Variants of an antibody Fv against a bacterial DUF4242 domain-containing protein

The target is a bacterial DUF4242 domain-containing protein, with the sequence: MNKYIATHTFKSEALRTQYYEVAGSMAPADIKAMVTGDKAVCLKNWTNGEKSMKAYCQWEADSPEAIIEQLGDMNNFFHTESEEMNDEIDFTSM

The starting Fv, with its heavy chain (HC) and light chain (LC) each numbered sequentially, is: VH: QVQLVQSGAEVKKPGASVKVSCKASGYNFEIYGMHWVRQAPGQGLEWMGYIVPVINLTKYNEKFRGKATMTSDTSASTAYMELSSLRSDDTAVYYCARFAYKGPGLDYWGQGTTVTVSS VL: DIVMTQSPSTLSASVGDRVTITCKASQDVYKVLAWYQQKPGKAPKLLISDATRLQSGVPSRFSGSGSGTEFTLTISSLQPDDFATYFCQQLWASPMTFGQGTKLEIK

Predicted starting complex, target first:
């Protein structure tokens, strides 16, 4: 598997609102299961509510297409573009 | 101002069915999860499942799959739970409760509907 | 299913006492745990979410702590209105199970 940063761009403000309410109504473990598969695994997610039309995810996946397949019905809320990102510096651990 | 008002008490015979209603007011009904919780006489709370009306998403506790059917009517701001093939051990108070996703929890509850199943 | 085990099952205490109720999860539920108060004949009332976050309108004498598998509800100075049954609930995974309850009685 390769490392990716996925950018999710909400299709509209209304779909952004619906996404947050739906995701907030699910058990966190059910959300984790939805984004964990044999070909793609989400490691981290970054959001900013109504302040952003974007959300970001860190994935390990076989390909960008595997990320789209794993997201399934979540693709109704946003477009996803993934870029392979191999190098990391964590300044807080130095 | 958020209010959940449930239908009245029901007395049923074994083998019958019952449909409990939960009418919501004071908030946008369709975008919050509605949970169902039962409490048998003298017992604790048991989570049955939830529905999220805007996407018609249901999640059942597997113990109640086939026994309970959760639906909603967004135009009436009302959630429903139907119990089928009633048995005496289905006797309980049944609550609806709204799910608050910020700081997850059931923040508003209906008054409860007592269902009594007796021969 | 994640089993939530409360202790004690019954607790006798006097007004002004500091009381603690413990909730233990059979699996890691992180901080996704709520506490409820229930009085006879009434629906439960949410006291605490996310293990430690006090709900609006709940007196500050109530507090929650813990994460992972062990959680505690504390009442710092018991008042007459606090005699009730208390439940924890994990909301990490479906089914979102409750503890069996702790009945807090006047001594």
């Amino acid at each position: 598997m390769n490392k990716y940063i996925a950018t999710h761009t909400f299709k509209s403000e209304a779909l952004r609102t619906q996404y947050y309410e739906v995701a907030g109504s699910m058990a966190p473990a059910d959300i984790k299961a939805m984004v964990t598969g044999d070909k793609a695994v989400c490691l981290k997610n970054w959001t900013n509510g109504e302040k952003s039309m974007k959300a970001y995810c860190q994935w390990e996946a076989d390909s960008p297409e595997a990320i789209i397949e794993q997201l399934g019905d979540m693709n109704n809320f946003f477009h996803t573009e993934s870029e392979e990102m191999n190098d990391e510096i964590d300044f807080t651990s130095m | 101002q958020v209010q959940l008002v449930q239908s009245g008490a029901e007395v049923k015979k074994p083998g019958a069915s019952v449909k409990v209603s939960c009418k919501a007011s004071g908030y946008n009904f369709e975008i919050y999860g509605m949970h169902w919780v039962r409490q048998a006489p003298g017992q604790g709370l048991e989570w049955m499942g939830y529905i999220v009306p805007v996407i018609n998403l249901t999640k059942y506790n597997e113990k109640f799959r086939g026994k309970a059917t959760m639906t909603s009517d967004t135009s009436a701001s009302t959630a429903y739970m139907e119990l089928s093939s009633l048995r005496s051990d289905d006797t309980a108070v049944y609550y609806c409760a709204r799910f608050a996703y910020k700081g997850p929890g059931l923040d508003y509850w209906g008054q409860g509907t007592t269902v009594t199943v007796s021969s | 299913d994640i089993v939530m085990t409360q202790s004690p099952s019954t607790l006798s205490a006097s007004v002004g006492d500091r009381v603690t109720i413990t909730c233990k999860a059979s699996q890691d539920v992180y901080k996704v745990l709520a506490w409820y108060q229930q009085k006879p004949g009434k629906a439960p009332k949410l006291l605490i979410s996310d293990a430690t976050r006090l709900q609006s309108g709940v007196p500050s004498r109530f507090s929650g702590s813990g994460s992972g598998t062990e959680f505690t509800l504390t009442i710092s100075s018991l008042q007459p209105d606090d005699f009730a049954t208390y439940f924890c609930q994990q909301l990490w995974a479906s089914p979102m199970t409750f503890g069996q309850g702790t009945k807090l009685e006047i001594k």

All structures and outcomes described here are computed predictions, and none has been tested by experiment.

The first mutant carries HC Y32N, replacing a CDR-H1 tyrosine that only grazes target E21 and S25. The change can be thought of as neutral for predicted binding, so the starting design remains the parent. The asparagine still brushes S25, while HC Y50 settles against target M26 and HC Y101 trades target G24 for Y20. The ring at this position seems to contribute little.

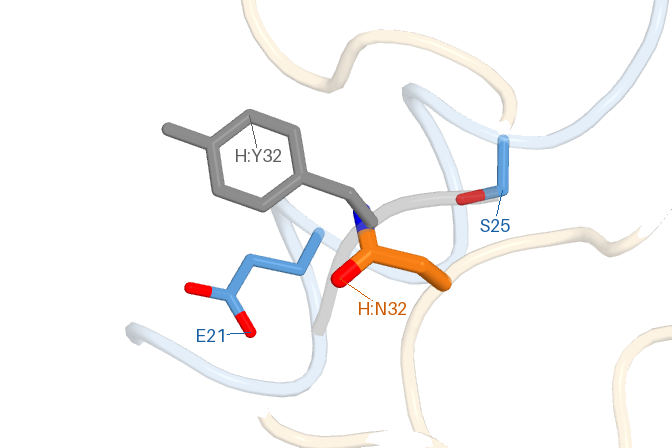
HC Y32N beside target E21 and S25, with the old side chain in gray, the new one in orange and target residues in blue. Only one of the repeated predictions is pictured each time, with dashes for its possible hydrogen bonds; some don't hold up in repeat predictions, and the text doesn't count them.

HC G33M adds a side chain to a glycine whose backbone hydrogen-bonds to target S25. According to the model, this likely diminishes binding. The mutant cannot be placed reliably on the target, perhaps because so close a backbone approach leaves no room for methionine.

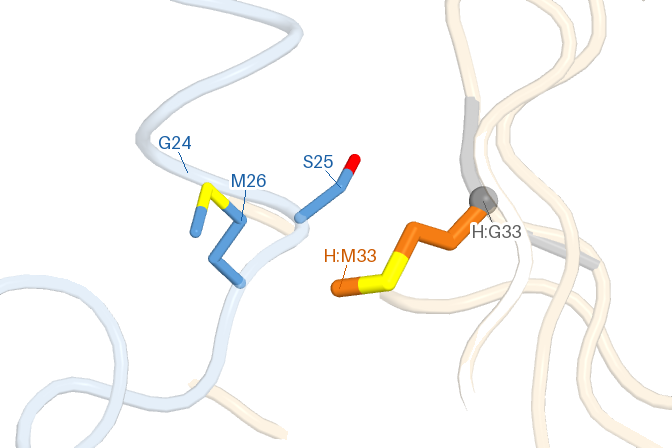
HC G33M, superimposed on the parent's pose, with target G24, S25 and M26.

The next mutant pairs HC L57I with LC A93L. The CDR-H2 leucine rests on target M26, and the CDR-L3 alanine lightly touches target A27 and A29. Against the parent, this mutant is predicted to be the weaker binder. Its binding mode is uncertain, and the effect of altered branching at HC 57 cannot be separated from that of added bulk at LC 93.

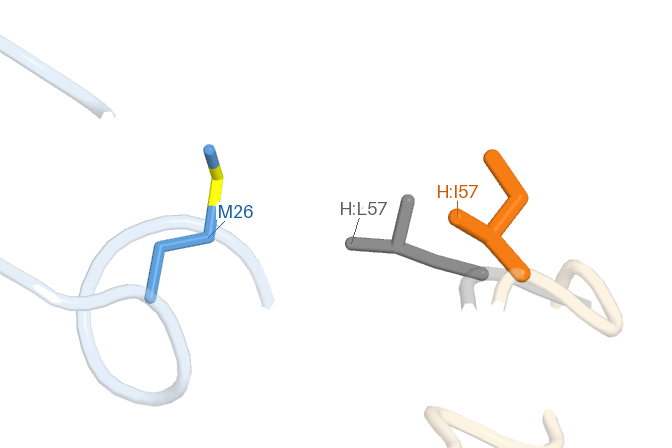
HC L57I, superimposed on the parent's pose, with target M26.

HC Y32P returns to the tyrosine that skims target E21 and S25. In terms of predicted binding, it is neither a gain nor a loss. Proline makes no lasting target contact, although HC Y50 now meets target M26 and HC I55 meets target M74. Tolerance of two such different replacements suggests that this side chain matters little.

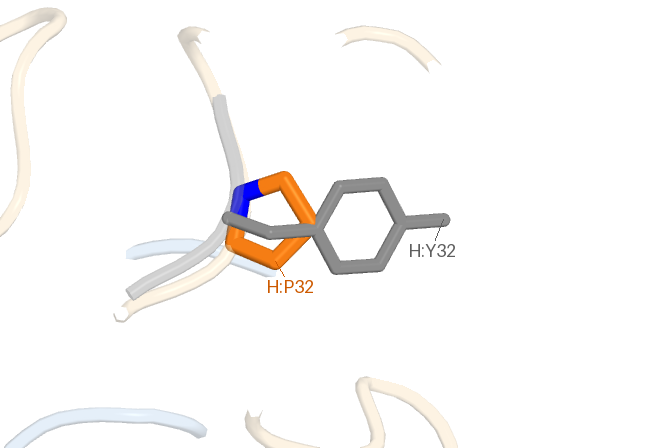
HC Y32P, with the parent superimposed on the mutant's pose and no target residue near enough to draw.

HC F99N puts a small amide in place of a CDR-H3 ring that lies against target G24 and S25. By the model's reckoning, the mutant is a far stronger binder, and it becomes the parent. The asparagine packs against S25 and hydrogen-bonds to its backbone. HC Y50 gains contact with target M26 and a hydrogen bond to the target A27 backbone, HC Y32 leans on target E21, and HC Y101 leaves target G24. The amide probably satisfies an exposed backbone group at the end of a target helix, which phenylalanine could only cover.

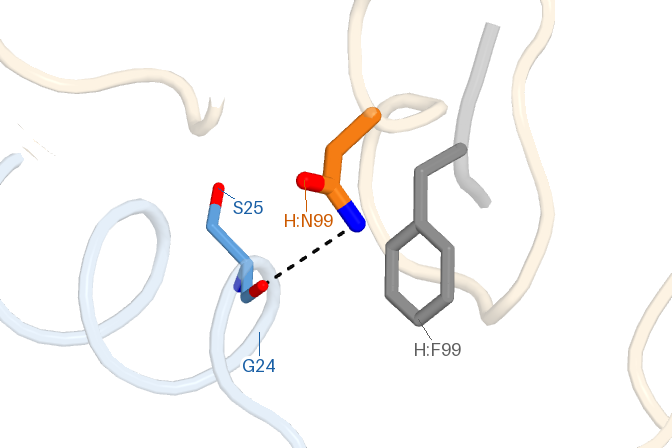
HC F99N with target G24 and S25.

On this new parent, LC A93L alone enlarges the alanine at the edge of target A27 and A29. With this change, the complex is predicted to form far less readily. The leucine packs against A29, and HC K59 gains a salt bridge to target D30, so the contacts do not explain the loss. The result does suggest that LC A93L contributed to the earlier double mutant's decline.

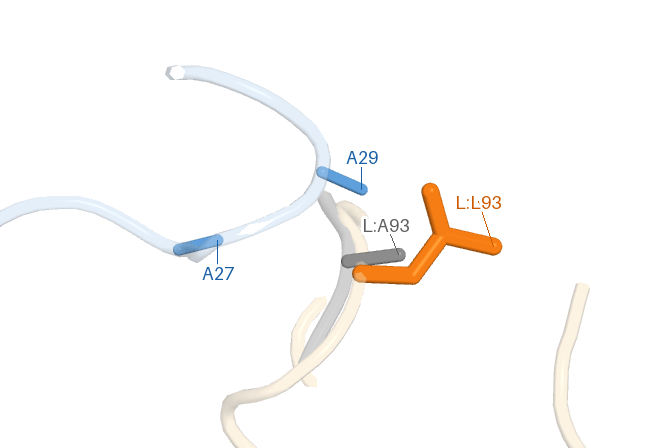
LC A93L with target A27 and A29.

LC W92Y alters a tryptophan that lies against target P28 and shares a main-chain hydrogen bond with target A29. It is best regarded as neutral for modelled binding, and the parent keeps tryptophan. Tyrosine preserves both interactions, presumably because either ring can cover a proline and the hydrogen bond involves no side chain.

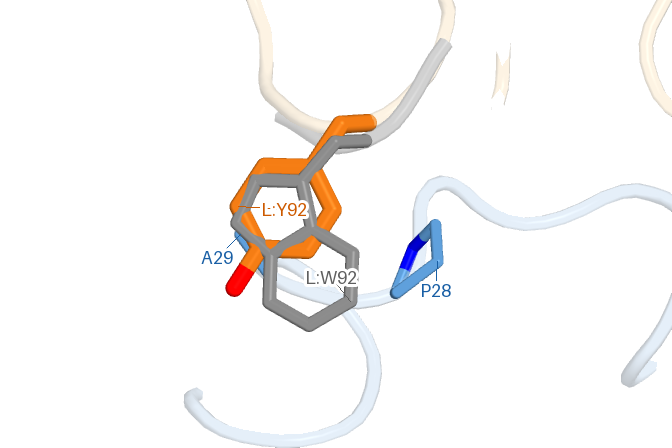
LC W92Y with target P28 and A29.

HC N99Y and LC L91H together replace the asparagine bonded to the target S25 backbone and a leucine that grazes target A27 and P28. The model indicates that the pair likely diminishes binding severely, and it gives no dependable arrangement of the complex. A penalty for restoring a ring at HC 99 would agree with the phenylalanine comparison, but the histidine may also contribute.

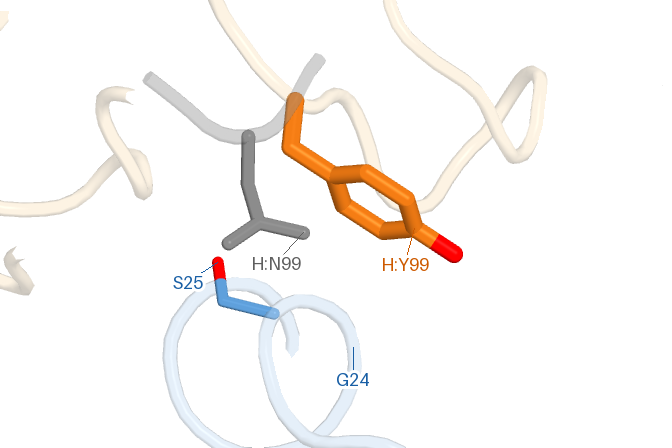
HC N99Y with target G24 and S25.

HC N56H and HC T58I both fall in CDR-H2, where the asparagine hydrogen-bonds to target D73 and the threonine has no regular target partner. Compared with the parent, the mutant is predicted to be the stronger binder, and both changes are carried forward. Histidine keeps the bond to D73, and isoleucine stays off the target. The contacts therefore leave the gain unexplained, and neither change can be credited alone.

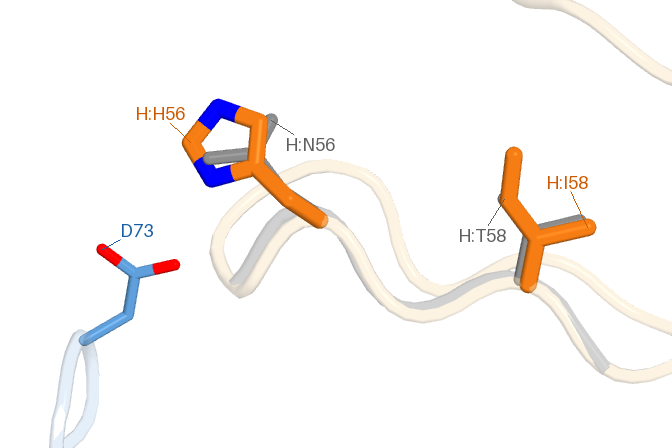
HC N56H and HC T58I with target D73.

HC Y50F is next combined with HC V52G. The tyrosine packs against target M26 and D30 and hydrogen-bonds to both D30 and the target A27 backbone, while the valine skims target V22, S25 and M26. For predicted binding, this is a large step backward, and no credible pose emerges. Phenylalanine lacks the hydrogen-bonding hydroxyl, and glycine may loosen the loop, so either or both could be responsible.

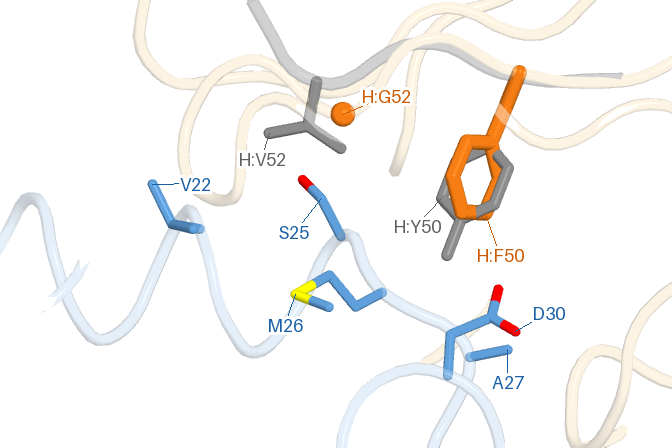
HC Y50F and HC V52G, superimposed on the parent's pose, with target V22, S25, M26, A27 and D30.

HC D107A removes a charge from a CDR-H3 position with no persistent target contact. The model judges the mutant a stronger binder, and it becomes the parent. Alanine does not engage the target either, but the hydrogen bonds around target S25 rearrange. The backbone of HC I31 takes over from that of HC G33, and HC N99 gains a bond to the serine side chain. HC Y32 also loses its packing against target E21. The benefit is probably indirect, perhaps through a shift in how the loops sit.

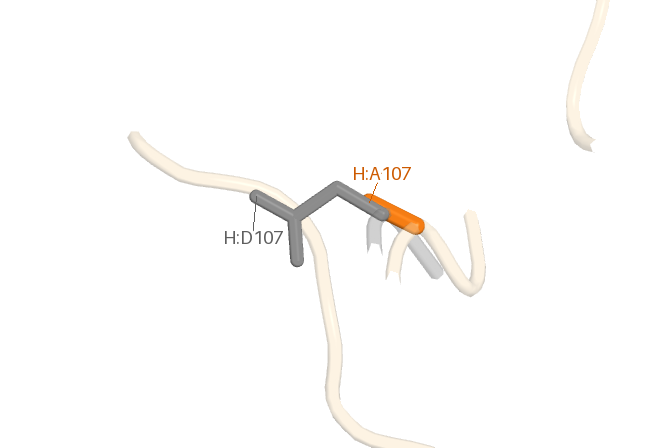
HC D107A, with no target residue near enough to draw.

HC Y101K substitutes lysine for a CDR-H3 tyrosine that rests on target E21. After this change, the modelled complex forms about as readily, and the parent is retained. Lysine only brushes the glutamate despite their opposite charges, suggesting that close packing here is dispensable.

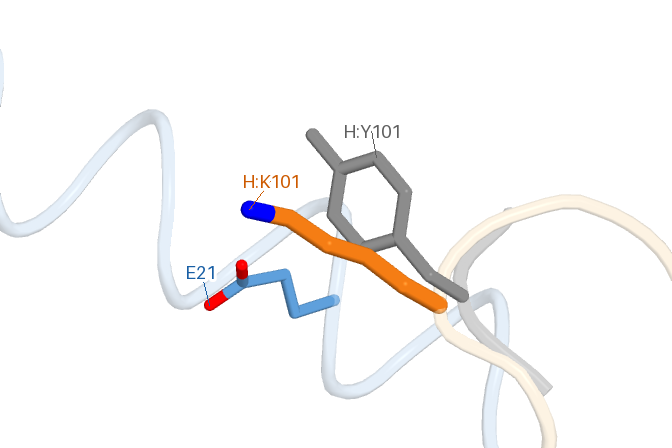
HC Y101K with target E21.

HC G33K places a long, charged side chain on the glycine, which in this parent only just reaches target S25. The change amounts to a major downgrade in predicted binding, with no trustworthy placement on the target. Since uncharged methionine is also unfavorable, lack of space is a likelier explanation than charge alone.

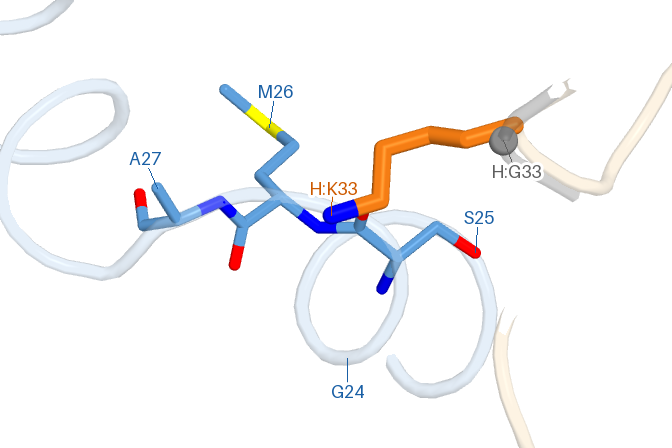
HC G33K, superimposed on the parent's pose, with target G24, S25, M26 and A27.

Another mutant joins HC I31L to LC S94Y. The isoleucine lies across target Q18, E21 and V22 and bonds through its backbone to target S25, while the LC serine hydrogen-bonds to target D30. From what the model says, the pair likely weakens binding greatly. The complex is too uncertain for contacts to be assigned. Leucine may fit the helix less well, or tyrosine may crowd D30, but neither is tested alone.

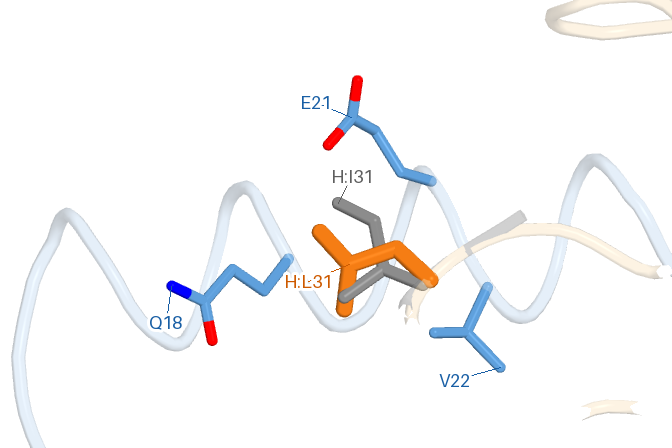
HC I31L with target Q18, E21 and V22.

HC Y101R offers arginine in place of the tyrosine lying against target E21. Relative to the parent, the mutant is expected to be an equally good binder, and tyrosine stays. Like lysine, arginine makes only glancing contact with E21, so a nearby positive charge appears to bring no net advantage.

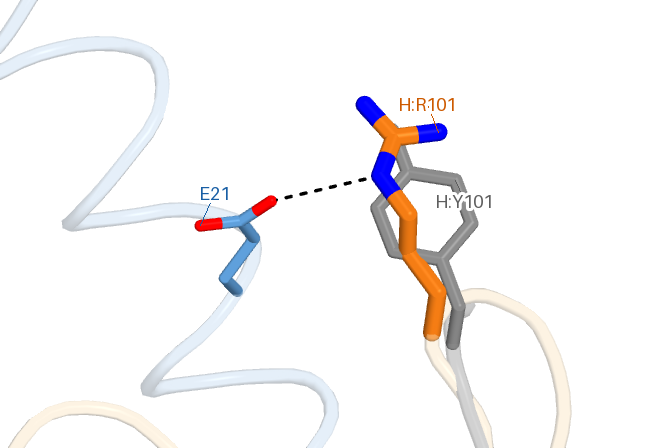
HC Y101R with target E21.

LC L91F and LC S94N alter the leucine that grazes target A27 and P28 and the serine bonded to target D30. In terms of computed binding, the pair is a large step back from the parent. Phenylalanine nevertheless keeps the same light contacts, and asparagine still bonds to D30. Around target S25 the earlier pattern returns, with HC G33 bonding in place of HC I31 and HC N99 bonding to the backbone instead of the side chain. Larger CDR-L3 residues may shift the target, but the contacts do not account for so large a loss or assign it to either change.

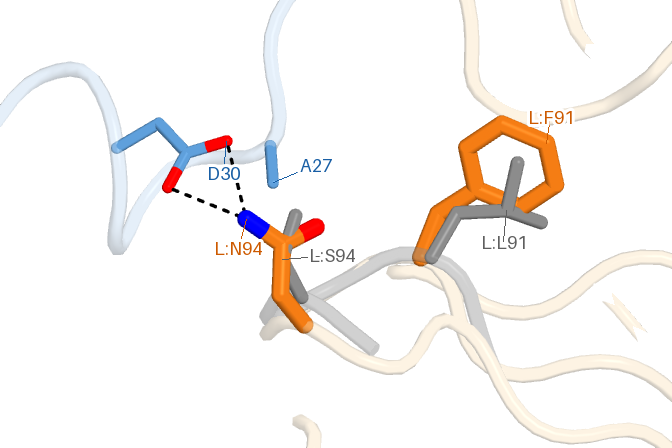
LC S94N and LC L91F with target A27 and D30.

The best design overall carries HC N56H, T58I, F99N and D107A and is predicted to bind far better than the starting Fv. Its sequence is: VH: QVQLVQSGAEVKKPGASVKVSCKASGYNFEIYGMHWVRQAPGQGLEWMGYIVPVIHLIKYNEKFRGKATMTSDTSASTAYMELSSLRSDDTAVYYCARNAYKGPGLAYWGQGTTVTVSS VL: DIVMTQSPSTLSASVGDRVTITCKASQDVYKVLAWYQQKPGKAPKLLISDATRLQSGVPSRFSGSGSGTEFTLTISSLQPDDFATYFCQQLWASPMTFGQGTKLEIK

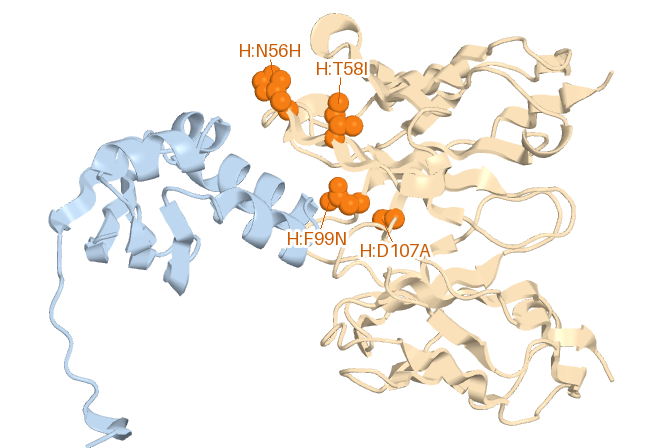
The whole final complex, with the target in pale blue, the binder in pale orange and side chains that differ from the start as orange spheres.

The predictions favor a binder that offers compact hydrogen-bonding groups to the target stretch from S25 to D30 and surrounds them with nonpolar packing. Target S25 is met by the HC I31 backbone and by HC N99, where a small amide is strongly preferred to phenylalanine. HC Y50 and LC S94 present hydroxyls to target D30, with HC K59 alongside, and the tyrosine also bonds to the target A27 backbone.

Much of the packing comes from aliphatic side chains, with HC I31, I55 and L57 covering the surface around target V22 and M26, HC V54 meeting target F77, and LC M96 meeting target A27. Target P28 lies against LC V32 and an aromatic residue at LC 92, where tryptophan and tyrosine serve about equally. The predictions also favor HC H56, bonded to target D73, together with HC I58, and alanine over aspartate at HC 107. HC 32 and HC 101 tolerate the replacements tried without benefiting from them.

The clearest things to avoid are long side chains in place of HC G33 and leucine at LC 93. The paired changes involving HC 31, 50, 52, 57 and 99 and LC 91 and 94 also lower predicted binding, which argues for keeping the final residues there, although the cost of each change is unresolved.